The target is a GIY-YIG nuclease family protein from Bradyrhizobium, possibly a single domain of it: MTIQNPKPSDGKRIHGVYWLHLPEHTDPFTQGYVGITHRKSRQKEHRDSRRIPSGFIFTVLAENLTRFEAATMEWEHRKERNIGWNTKKGGGKFIRALMASGASPNV

The starting binder is an antibody Fv: VH: EVQLLESGGGLVQPGGSLRLSCAASGFTFSKYAMSWVRQAPGKGLEWVSAIDEYGDETYYADSVKGRFTISRDNSKNTLYLQMNSLRAEDTAVYYCARLRLYGDPESYLWGRGTLVTVSS VL: QSVLTQPPSVSAAPGQKVTISCSGSSSNIGLFYVSWYQQLPGTAPKLLIYDTSKRPSGIPDRFSGSKSGTSATLGITGLQTGDEADYYCGTFDYSLESLVFGGGTKLTVL

Structure prediction before any mutation:
């Protein structure tokens, strides 16, 4: 199964960036879990995950994003491994390749 | 004061190997993605490889995949390019490049290059 | 062949204006900002224009950049003999997932 890389120029605005955190957390750039999804499955998936503490708060950081915009925001929040509850870098391999190239998207 | 200094170029036979080094100074090396770009004599620029800040993810042009390996040692502020199975078409000046931090154009920096000649 | 197409050379007299074109496709210039590099004889490339139209500090405003569709243009006004150099456009390519450059344009100031 081949998943197409995100394109900067178009795409439906059905994606969002969310932050899972505890009530005392104040900074999504360093705390909690940042992820991308579209529509309703995102909360259920994390409630089933053993890596995320039960009782987390779900906060929307952005919505109405293209897939590319959401991936870029996730990368901006998780440029390194092991920030907060995330174990992997954000954005996905294509976005990370683009950012490592020094190039900038039109959007 | 901010510098990138390439070394390790030279004359090598086809099928041979060379390891290029790029010593960084005057800045926090581990903050930056790095790249190699080459230029054959009298020709244009060709991107070769890039590596992220941590050395976790590496990227290669199709023309060098499987033969070249980019790496870095952040404790030594040094970028490397291991070049194996060299061919005549790999003859070029190899530039080390510090890539832009997102939103900061002045973070682009190029070294002076090191010449690799692949010839029998 | 380079992925991005540039004229091999352009020339103009001191004080004049010249433009250098860079033709790409919907997988590169159509999606990503364009950079321009100046390479003076015997030297490493230097960033001249980033994000299609922005100048780093130290680059005079007689250098300009723009793009339309899948083509980009470098403009140079008030030409000086010190502008004689090779000029390269560069951007990212979605399909190749890598940086791509034009073949370079030699500017001669007569």
């Amino acid at each position: 199964m081949t998943i197409q890389n995100p394109k900067p120029s178009d795409g439906k605005r059905i994606h969002g960036v969310y932050w899972l955190h505890l009530p005392e957390h104040t900074d999504p750039f360093t705390q909690g879990y940042v992820g991308i999804t579209h529509r309703k499955s995102r909360q259920k998936e994390h409630r089933d995950s053993r890596r995320i503490p039960s009782g987390f708060i779900f906060t929307v950081l952005a919505e109405n994003l293209t897939r590319f915009e959401a991936a870029t925001m996730e990368w901006e929040h998780r440029k390194e491994r092991n920030i907060g509850w995330n174990t992997k870098k954000g954005g996905g391999k294509f976005i990370r390749a683009l950012m490592a190239s020094g190039a900038s998207p039109n959007v | 004061e901010v510098q990138l200094l390439e070394s390790g170029g030279g004359l090598v036979q086809p099928g041979g190997s060379l390891r290029l080094s790029c010593a960084a100074s005057g800045f926090t090396f581990s903050k930056y993605a790095m790249s190699w770009v080459r230029q054959a004599p009298g020709k244009g620029l060709e991107w070769v490889s890039a590596i992220d800040e941590y050395g976790d993810e590496t990227y290669y042009a199709d023309s060098v995949k499987g033969r070249f390996t980019i790496s870095r040692d952040n404790s030594k502020n040094t970028l490397y390019l291991q070049m194996n199975s060299l061919r005549a078409e790999d003859t070029a000046v190899y530039y080390c490049a510090r890539l832009r931090l997102y939103g900061d154009p002045e973070s682009y920096l190029w070294g002076r290059g090191t010449l690799v000649t692949v010839s029998s | 062949q380079s992925v991005l197409t540039q004229p091999p050379s352009v020339s103009a007299a001191p004080g004049q204006k010249v433009t250098i074109s860079c033709s790409g496709s919907s997988s590169n210039i159509g999606l990503f900002y364009v950079s321009w590099y100046q390479q003076l004889p015997g030297t490493a490339p230097k960033l001249l224009i980033y994000d299609t139209s922005k100048r780093p500090s130290g680059i005079p405003d007689r250098f300009s950049g723009s793009k339309s569709g899948t083509s980009a243009t470098l403009g140079i006004t008030g030409l000086q003999t010190g502008d004689e150099a090779d000029y390269y456009c560069g951007t990212f390519d979605y399909s190749l997932e890598s940086l791509v450059f034009g073949g370079g344009t030699k500017l001669t100031v007569l």

The site centres on the target helix spanning Lys93 to Ser101 and the tail that follows it. On one side, the heavy chain meets a charged patch of Glu80, Arg81, Lys89 and Arg96; on the other, the light chain meets the tail and the N-terminal stretch from Asn5 to Pro8. However plausible, all structures and binding effects here are predictions, not measurements.

Binder residues are marked heavy or light, and unmarked residues are the target's. Numbering runs sequentially along each chain rather than by an antibody scheme. The reference is the best design so far.

## Step 1: heavy 56, light 92

Heavy p.Asp56Gln replaces a residue salt-bridged to Arg81 and Lys89, and light p.Phe92Gln a ring lying against Phe94, Ala97, Leu98, Ser101 and Ala103. The bottom line is far poorer predicted binding.

No reliable pose emerges. Losing either the charge or the hydrophobic cover on the helix could be responsible.

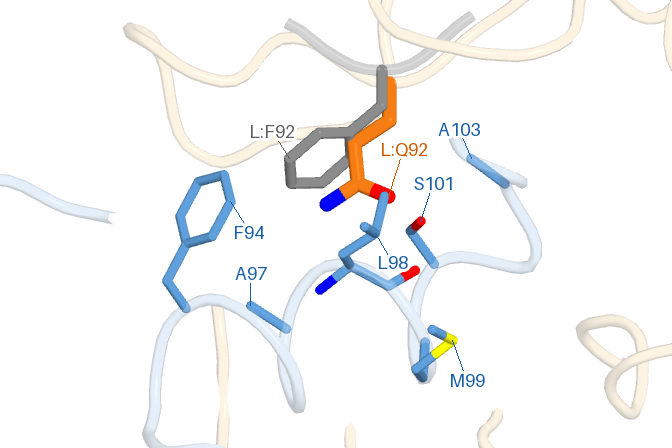
Light p.Phe92Gln, overlaid on the reference pose near Phe94, Ala97 and Leu98, with the old side chain gray, the new orange and target residues blue. Only one of the repeated predictions is pictured each time, with dashes for its possible hydrogen bonds; the text goes by what most predictions agree on, which may be fewer bonds.

## Step 2: heavy 102, light 31

The binder is altered by heavy p.Tyr102Ser and light p.Leu31Tyr. The original tyrosine touches Trp75 and Met99; the leucine touches Pro8 and hydrogen-bonds through its backbone to Asn106. The modelled grip loosens greatly.

The variant cannot be placed with confidence. Serine may be too small, or tyrosine too bulky beside Pro8.

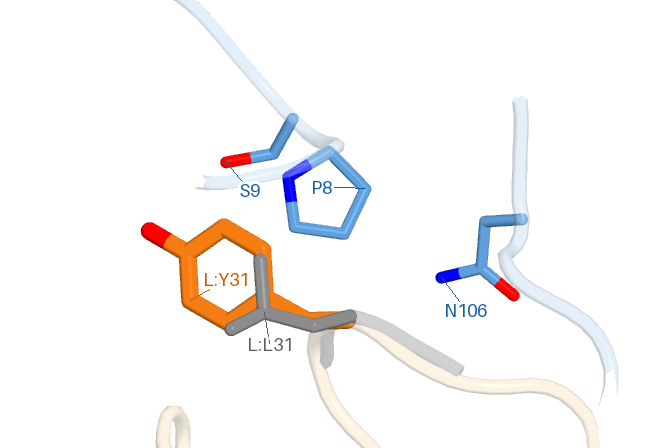
Light p.Leu31Tyr, overlaid on the reference pose near Pro8, Ser9 and Asn106.

## Step 3: heavy 54 and 99

Heavy p.Tyr54Asp removes a ring that hydrogen-bonds to Glu80 and leans on it and Lys89; heavy p.Leu99Pro changes a contact with Ser101. Of reference and variant, the better predicted binder is the variant, and both mutations carry forward.

Heavy Asp54 forms a salt bridge with Lys89, the proline still meets Ser101, and heavy Tyr102 now reaches Thr72. Charge pairing, a stiffer CDR-H3 or both may account for the gain.

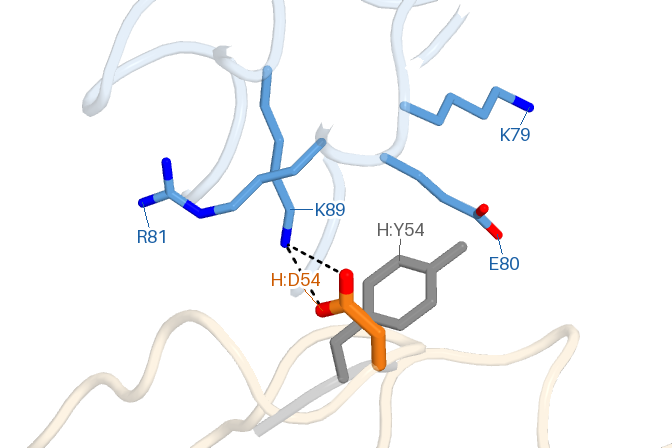
Heavy p.Tyr54Asp beside Glu80, Arg81 and Lys89.

## Step 4: heavy 52 and 102

Heavy p.Asp52Asn neutralises a salt-bridge partner of Lys89, and heavy p.Tyr102Pro removes the ring on Thr72, Trp75 and Met99. Set against the reference, the variant's computed binding is about the same, so the reference stays.

The asparagine only grazes Lys89, and the proline retains just Trp75. Neither original side chain seems essential, though opposing effects could cancel.

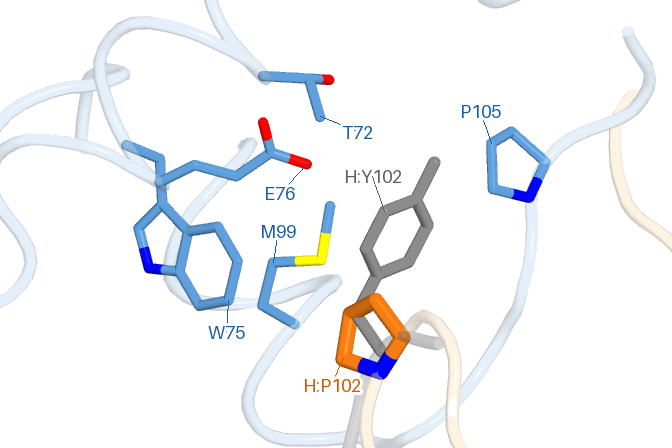
Heavy p.Tyr102Pro beside Thr72, Trp75 and Met99.

## Step 5: light 33 and 94

Light p.Tyr33Leu replaces a ring lying along Ser104 to Asn106. Light p.Tyr94Val replaces one that touches Asn5, Lys7 and Phe94 and hydrogen-bonds to the Asn5 backbone. Per the model, the pair probably impairs recognition and is dropped.

Leucine keeps most tail contacts but loses a backbone hydrogen bond to Asn106. Valine does not reach Asn5, and light Glu97 loses its bond there too, suggesting a poorly held N-terminus.

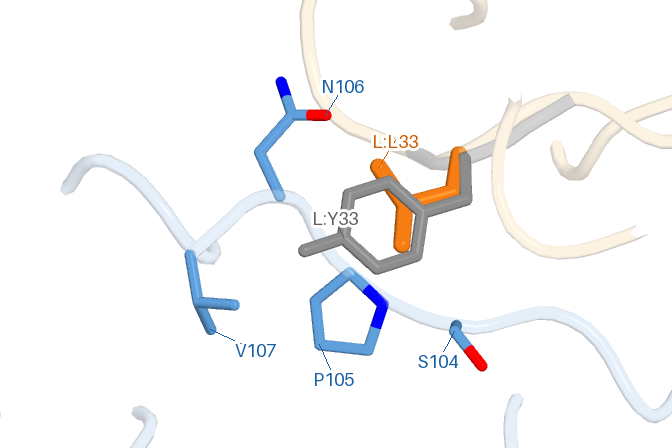
Light p.Tyr33Leu beside Ser104, Pro105 and Asn106.

## Step 6: light 32 and 94

Light p.Phe32Met swaps the ring among Pro8, Leu98 and Pro105, while light p.Tyr94Phe takes the hydroxyl from the residue bonded to Asn5. The net result is poorer predicted binding, and the reference stands.

Methionine trades Pro8 for Ala103 and Ser104; the new phenylalanine trades Asn5 for Pro8. The missing hydroxyl may matter, but neighbouring tail contacts also slip.

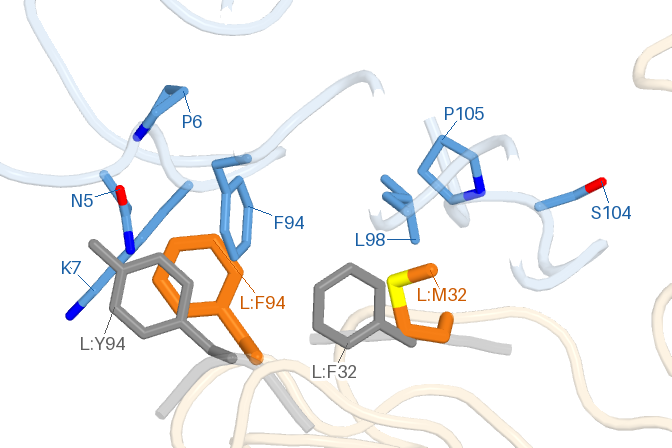
Light p.Tyr94Phe and light p.Phe32Met among Asn5, Lys7, Phe94, Leu98 and Pro105.

## Step 7: heavy 56, light 94

The binder takes heavy p.Asp56His, at the bridge to Arg81 and Lys89, and light p.Tyr94Ile, at the contact with Asn5, Lys7 and Phe94. Its predicted grip is much looser.

The pose is uncertain. Histidine lacks the negative charge and isoleucine the hydroxyl, so both flanks may suffer.

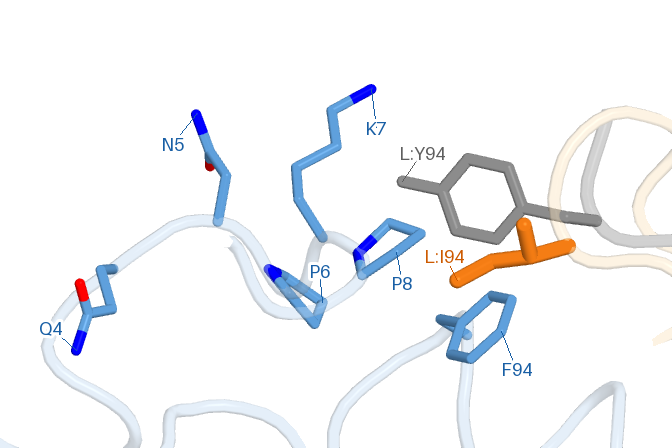
Light p.Tyr94Ile beside Asn5, Lys7 and Phe94.

## Step 8: light 94 and 99

Light p.Tyr94Phe again alters the partner of Asn5, now with light p.Leu99Asp at a contact with Ser101. Of the two designs, the reference is by far the better modelled binder.

There is no dependable pose. The same phenylalanine accompanies a smaller loss in step 6, which casts suspicion on the aspartate, perhaps through the cost of burying a charge.

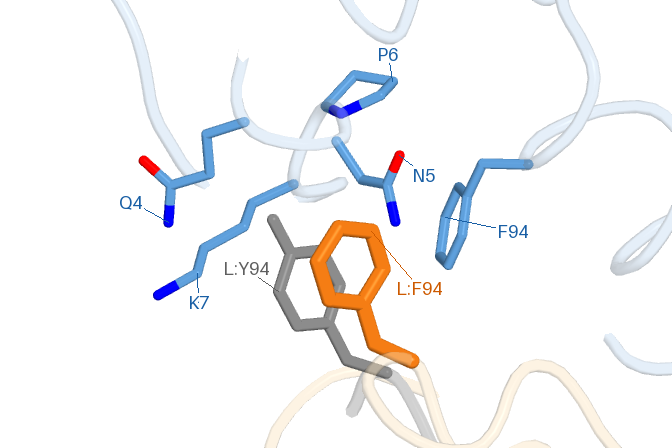
Light p.Tyr94Phe, overlaid on the reference pose near Asn5, Lys7 and Phe94.

## Step 9: heavy 54 and 107

Heavy p.Asp54Tyr restores the starting residue in place of a bridge to Lys89; heavy p.Ser107Pro changes a residue with no persistent target contact. Against the reference, predicted binding is far inferior.

No convincing placement results. Since the starting design docks with heavy Tyr54, the proline may be distorting CDR-H3, although it is never tested alone.

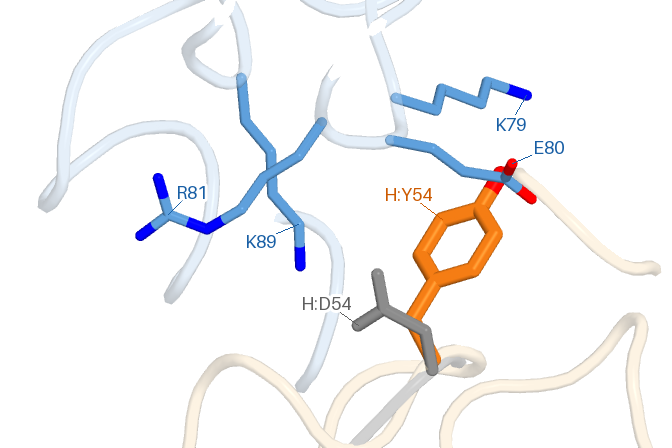
Heavy p.Asp54Tyr, overlaid on the reference pose near Glu80, Arg81 and Lys89.

## Step 10: heavy 56, light 32

Heavy p.Asp56Leu replaces the acid facing Arg81 and Lys89, and light p.Phe32Tyr adds a hydroxyl to the ring against Pro8, Leu98 and Pro105. The model says recognition is probably severely impaired.

The new contacts cannot be read reliably. Every variant so far lacking heavy Asp56 fares very badly, which suggests its charge matters, though each carries another mutation.

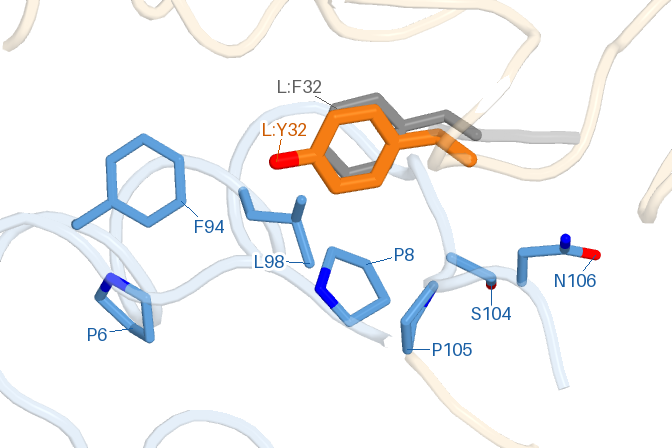
Light p.Phe32Tyr among Pro8, Leu98 and Pro105.

## Step 11: heavy 57 and 59

Heavy p.Glu57Asp shortens the acid paired with Arg96, and heavy p.Tyr59Phe trims the residue resting on Ala97 and Ala100. The upshot is improved predicted binding, and this becomes the reference.

Heavy Asp57 bridges both Lys89 and Arg96, while heavy Phe59 adds Arg96 to its packing. The shorter acid may fit better between the two positive charges, and the plain ring better against the helix.

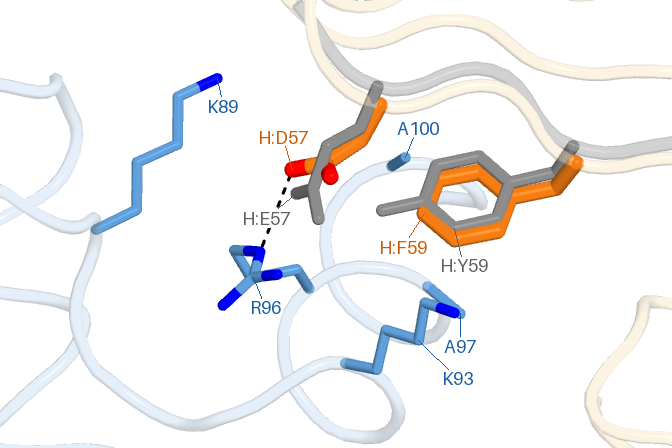
Heavy p.Tyr59Phe and heavy p.Glu57Asp beside Lys89, Arg96, Ala97 and Ala100.

## Step 12: heavy 102, light 31

Heavy p.Tyr102Leu alters the ring now on Trp75, Glu76 and Met99, and light p.Leu31Arg the side chain on Pro8. The computed grip loosens sharply.

The new leucine merely brushes Ser104. Arginine keeps the backbone bond to Asn106 but leaves Pro8, and light-chain contacts with Asn5 disappear. Because proline at heavy 102 is tolerated in step 4, light 31 is the likelier culprit, here and in step 2.

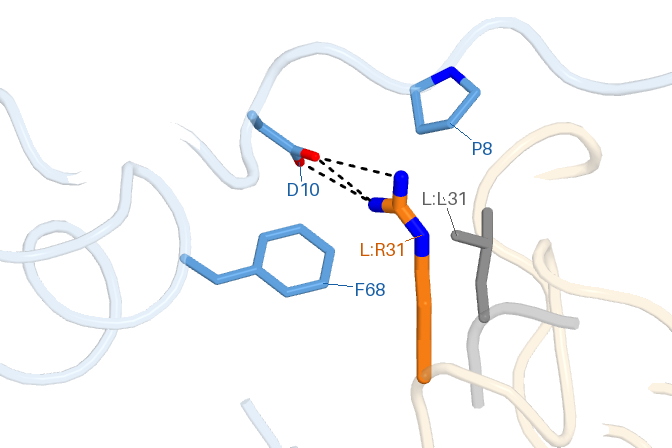
Light p.Leu31Arg beside Pro8, Asp10 and Phe68.

## Step 13: heavy 57, light 30

Heavy p.Asp57Trp replaces the bridge to Lys89 and Arg96; light p.Gly30Asn changes a residue scarcely reaching Asn106. Between variant and reference, the better predicted binder is the reference.

Tryptophan lies against Lys93 and Arg96, and the asparagine's backbone bonds to Asn106. These contacts apparently do not repay the lost salt bridges.

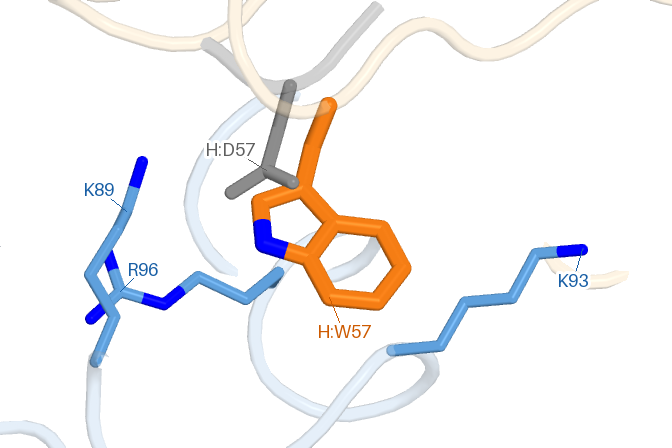
Heavy p.Asp57Trp beside Lys89, Lys93 and Arg96.

## Step 14: light 29 and 99

Light p.Ile29Phe changes a residue without lasting target contact, and light p.Leu99Tyr enlarges one touching Ser101. Compared with the reference, modelled binding is superior, and both are kept.

Light Tyr99 spans Ser101 and Ala103, taking over the latter from light Phe92. The light Phe29 backbone bonds to Asn106, light Tyr33 gains Val107, and heavy Tyr102 gains Pro105. Fuller packing at the helix end or a subtly reshaped CDR-L1 could explain this.

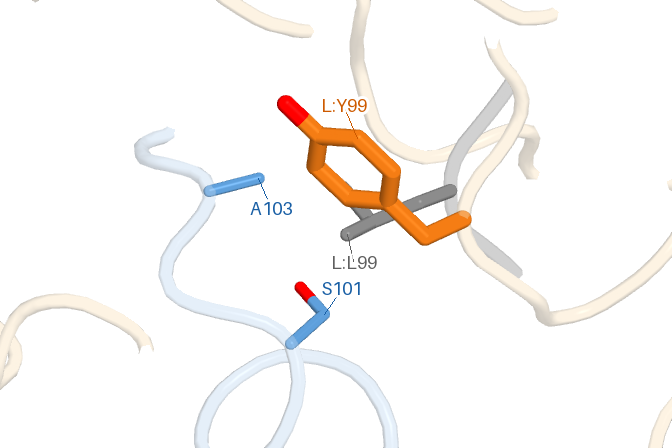
Light p.Leu99Tyr beside Ser101 and Ala103.

## Step 15: heavy 59, light 99

Heavy p.Phe59Leu removes the ring on Arg96, Ala97 and Ala100; light p.Tyr99Phe trims the residue on Ser101 and Ala103. According to the model, recognition probably suffers badly, and neither is kept.

Leucine retains only Ala97 and phenylalanine only Ser101, while light Phe92 exchanges Ala97 for Ala103. Thinner coverage of the helix is the likely cause.

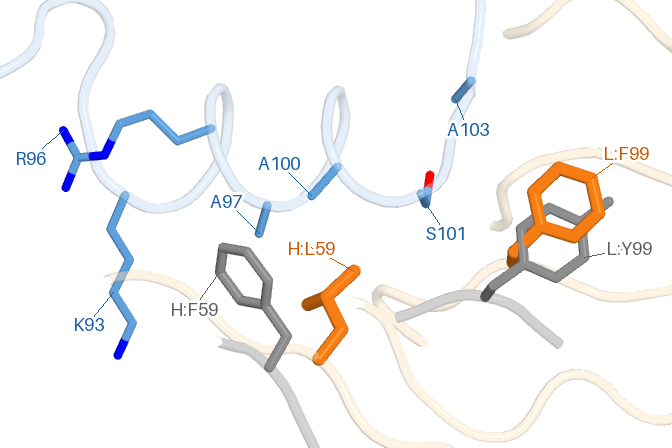
Heavy p.Phe59Leu and light p.Tyr99Phe beside Arg96, Ala97, Ala100, Ser101 and Ala103.

## The final design

The best design is that of step 14: VH: EVQLLESGGGLVQPGGSLRLSCAASGFTFSKYAMSWVRQAPGKGLEWVSAIDEDGDDTFYADSVKGRFTISRDNSKNTLYLQMNSLRAEDTAVYYCARPRLYGDPESYLWGRGTLVTVSS VL: QSVLTQPPSVSAAPGQKVTISCSGSSSNFGLFYVSWYQQLPGTAPKLLIYDTSKRPSGIPDRFSGSKSGTSATLGITGLQTGDEADYYCGTFDYSLESYVFGGGTKLTVL

It carries heavy p.Tyr54Asp, p.Glu57Asp, p.Tyr59Phe and p.Leu99Pro, with light p.Ile29Phe and p.Leu99Tyr. It is predicted to bind far better than the start, through a confidently modelled interface.

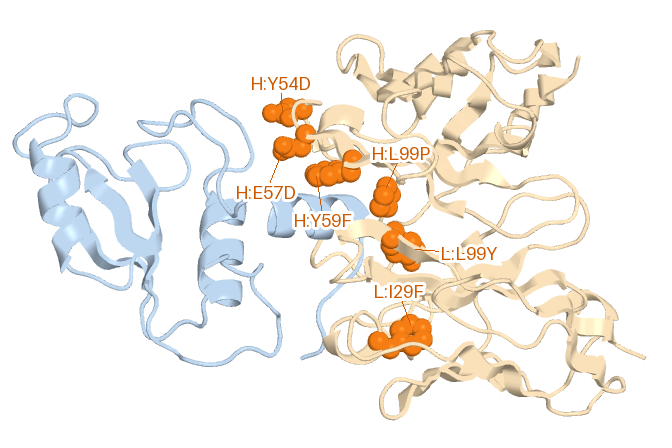
The final complex, with the target pale blue, the binder pale orange and side chains that differ from the start as orange spheres.

## What this target wants

The predictions favor an acidic CDR-H2, with aspartates at heavy 54, 56 and 57 facing the patch of Arg81, Lys89 and Arg96; the charge at heavy 52 seems more dispensable. Along the helix they favor aromatic rings: phenylalanine at heavy 59, light 32 and light 92, and tyrosine at light 99. The target's N-terminus appears best served by light Tyr94, hydroxyl included, and light Leu31. Its tail is held largely by the CDR-L1 backbone and light Tyr33. Heavy Pro99 and light Phe29 accompany gains, perhaps by shaping their loops.

Mutations always come in pairs here, so each single-position preference is an inference. With that caveat, the predictions argue against neutralising heavy 56 or 57, removing the rings on the helix, replacing light Tyr94, placing a charge at light 99, or putting a large polar side chain at light 31.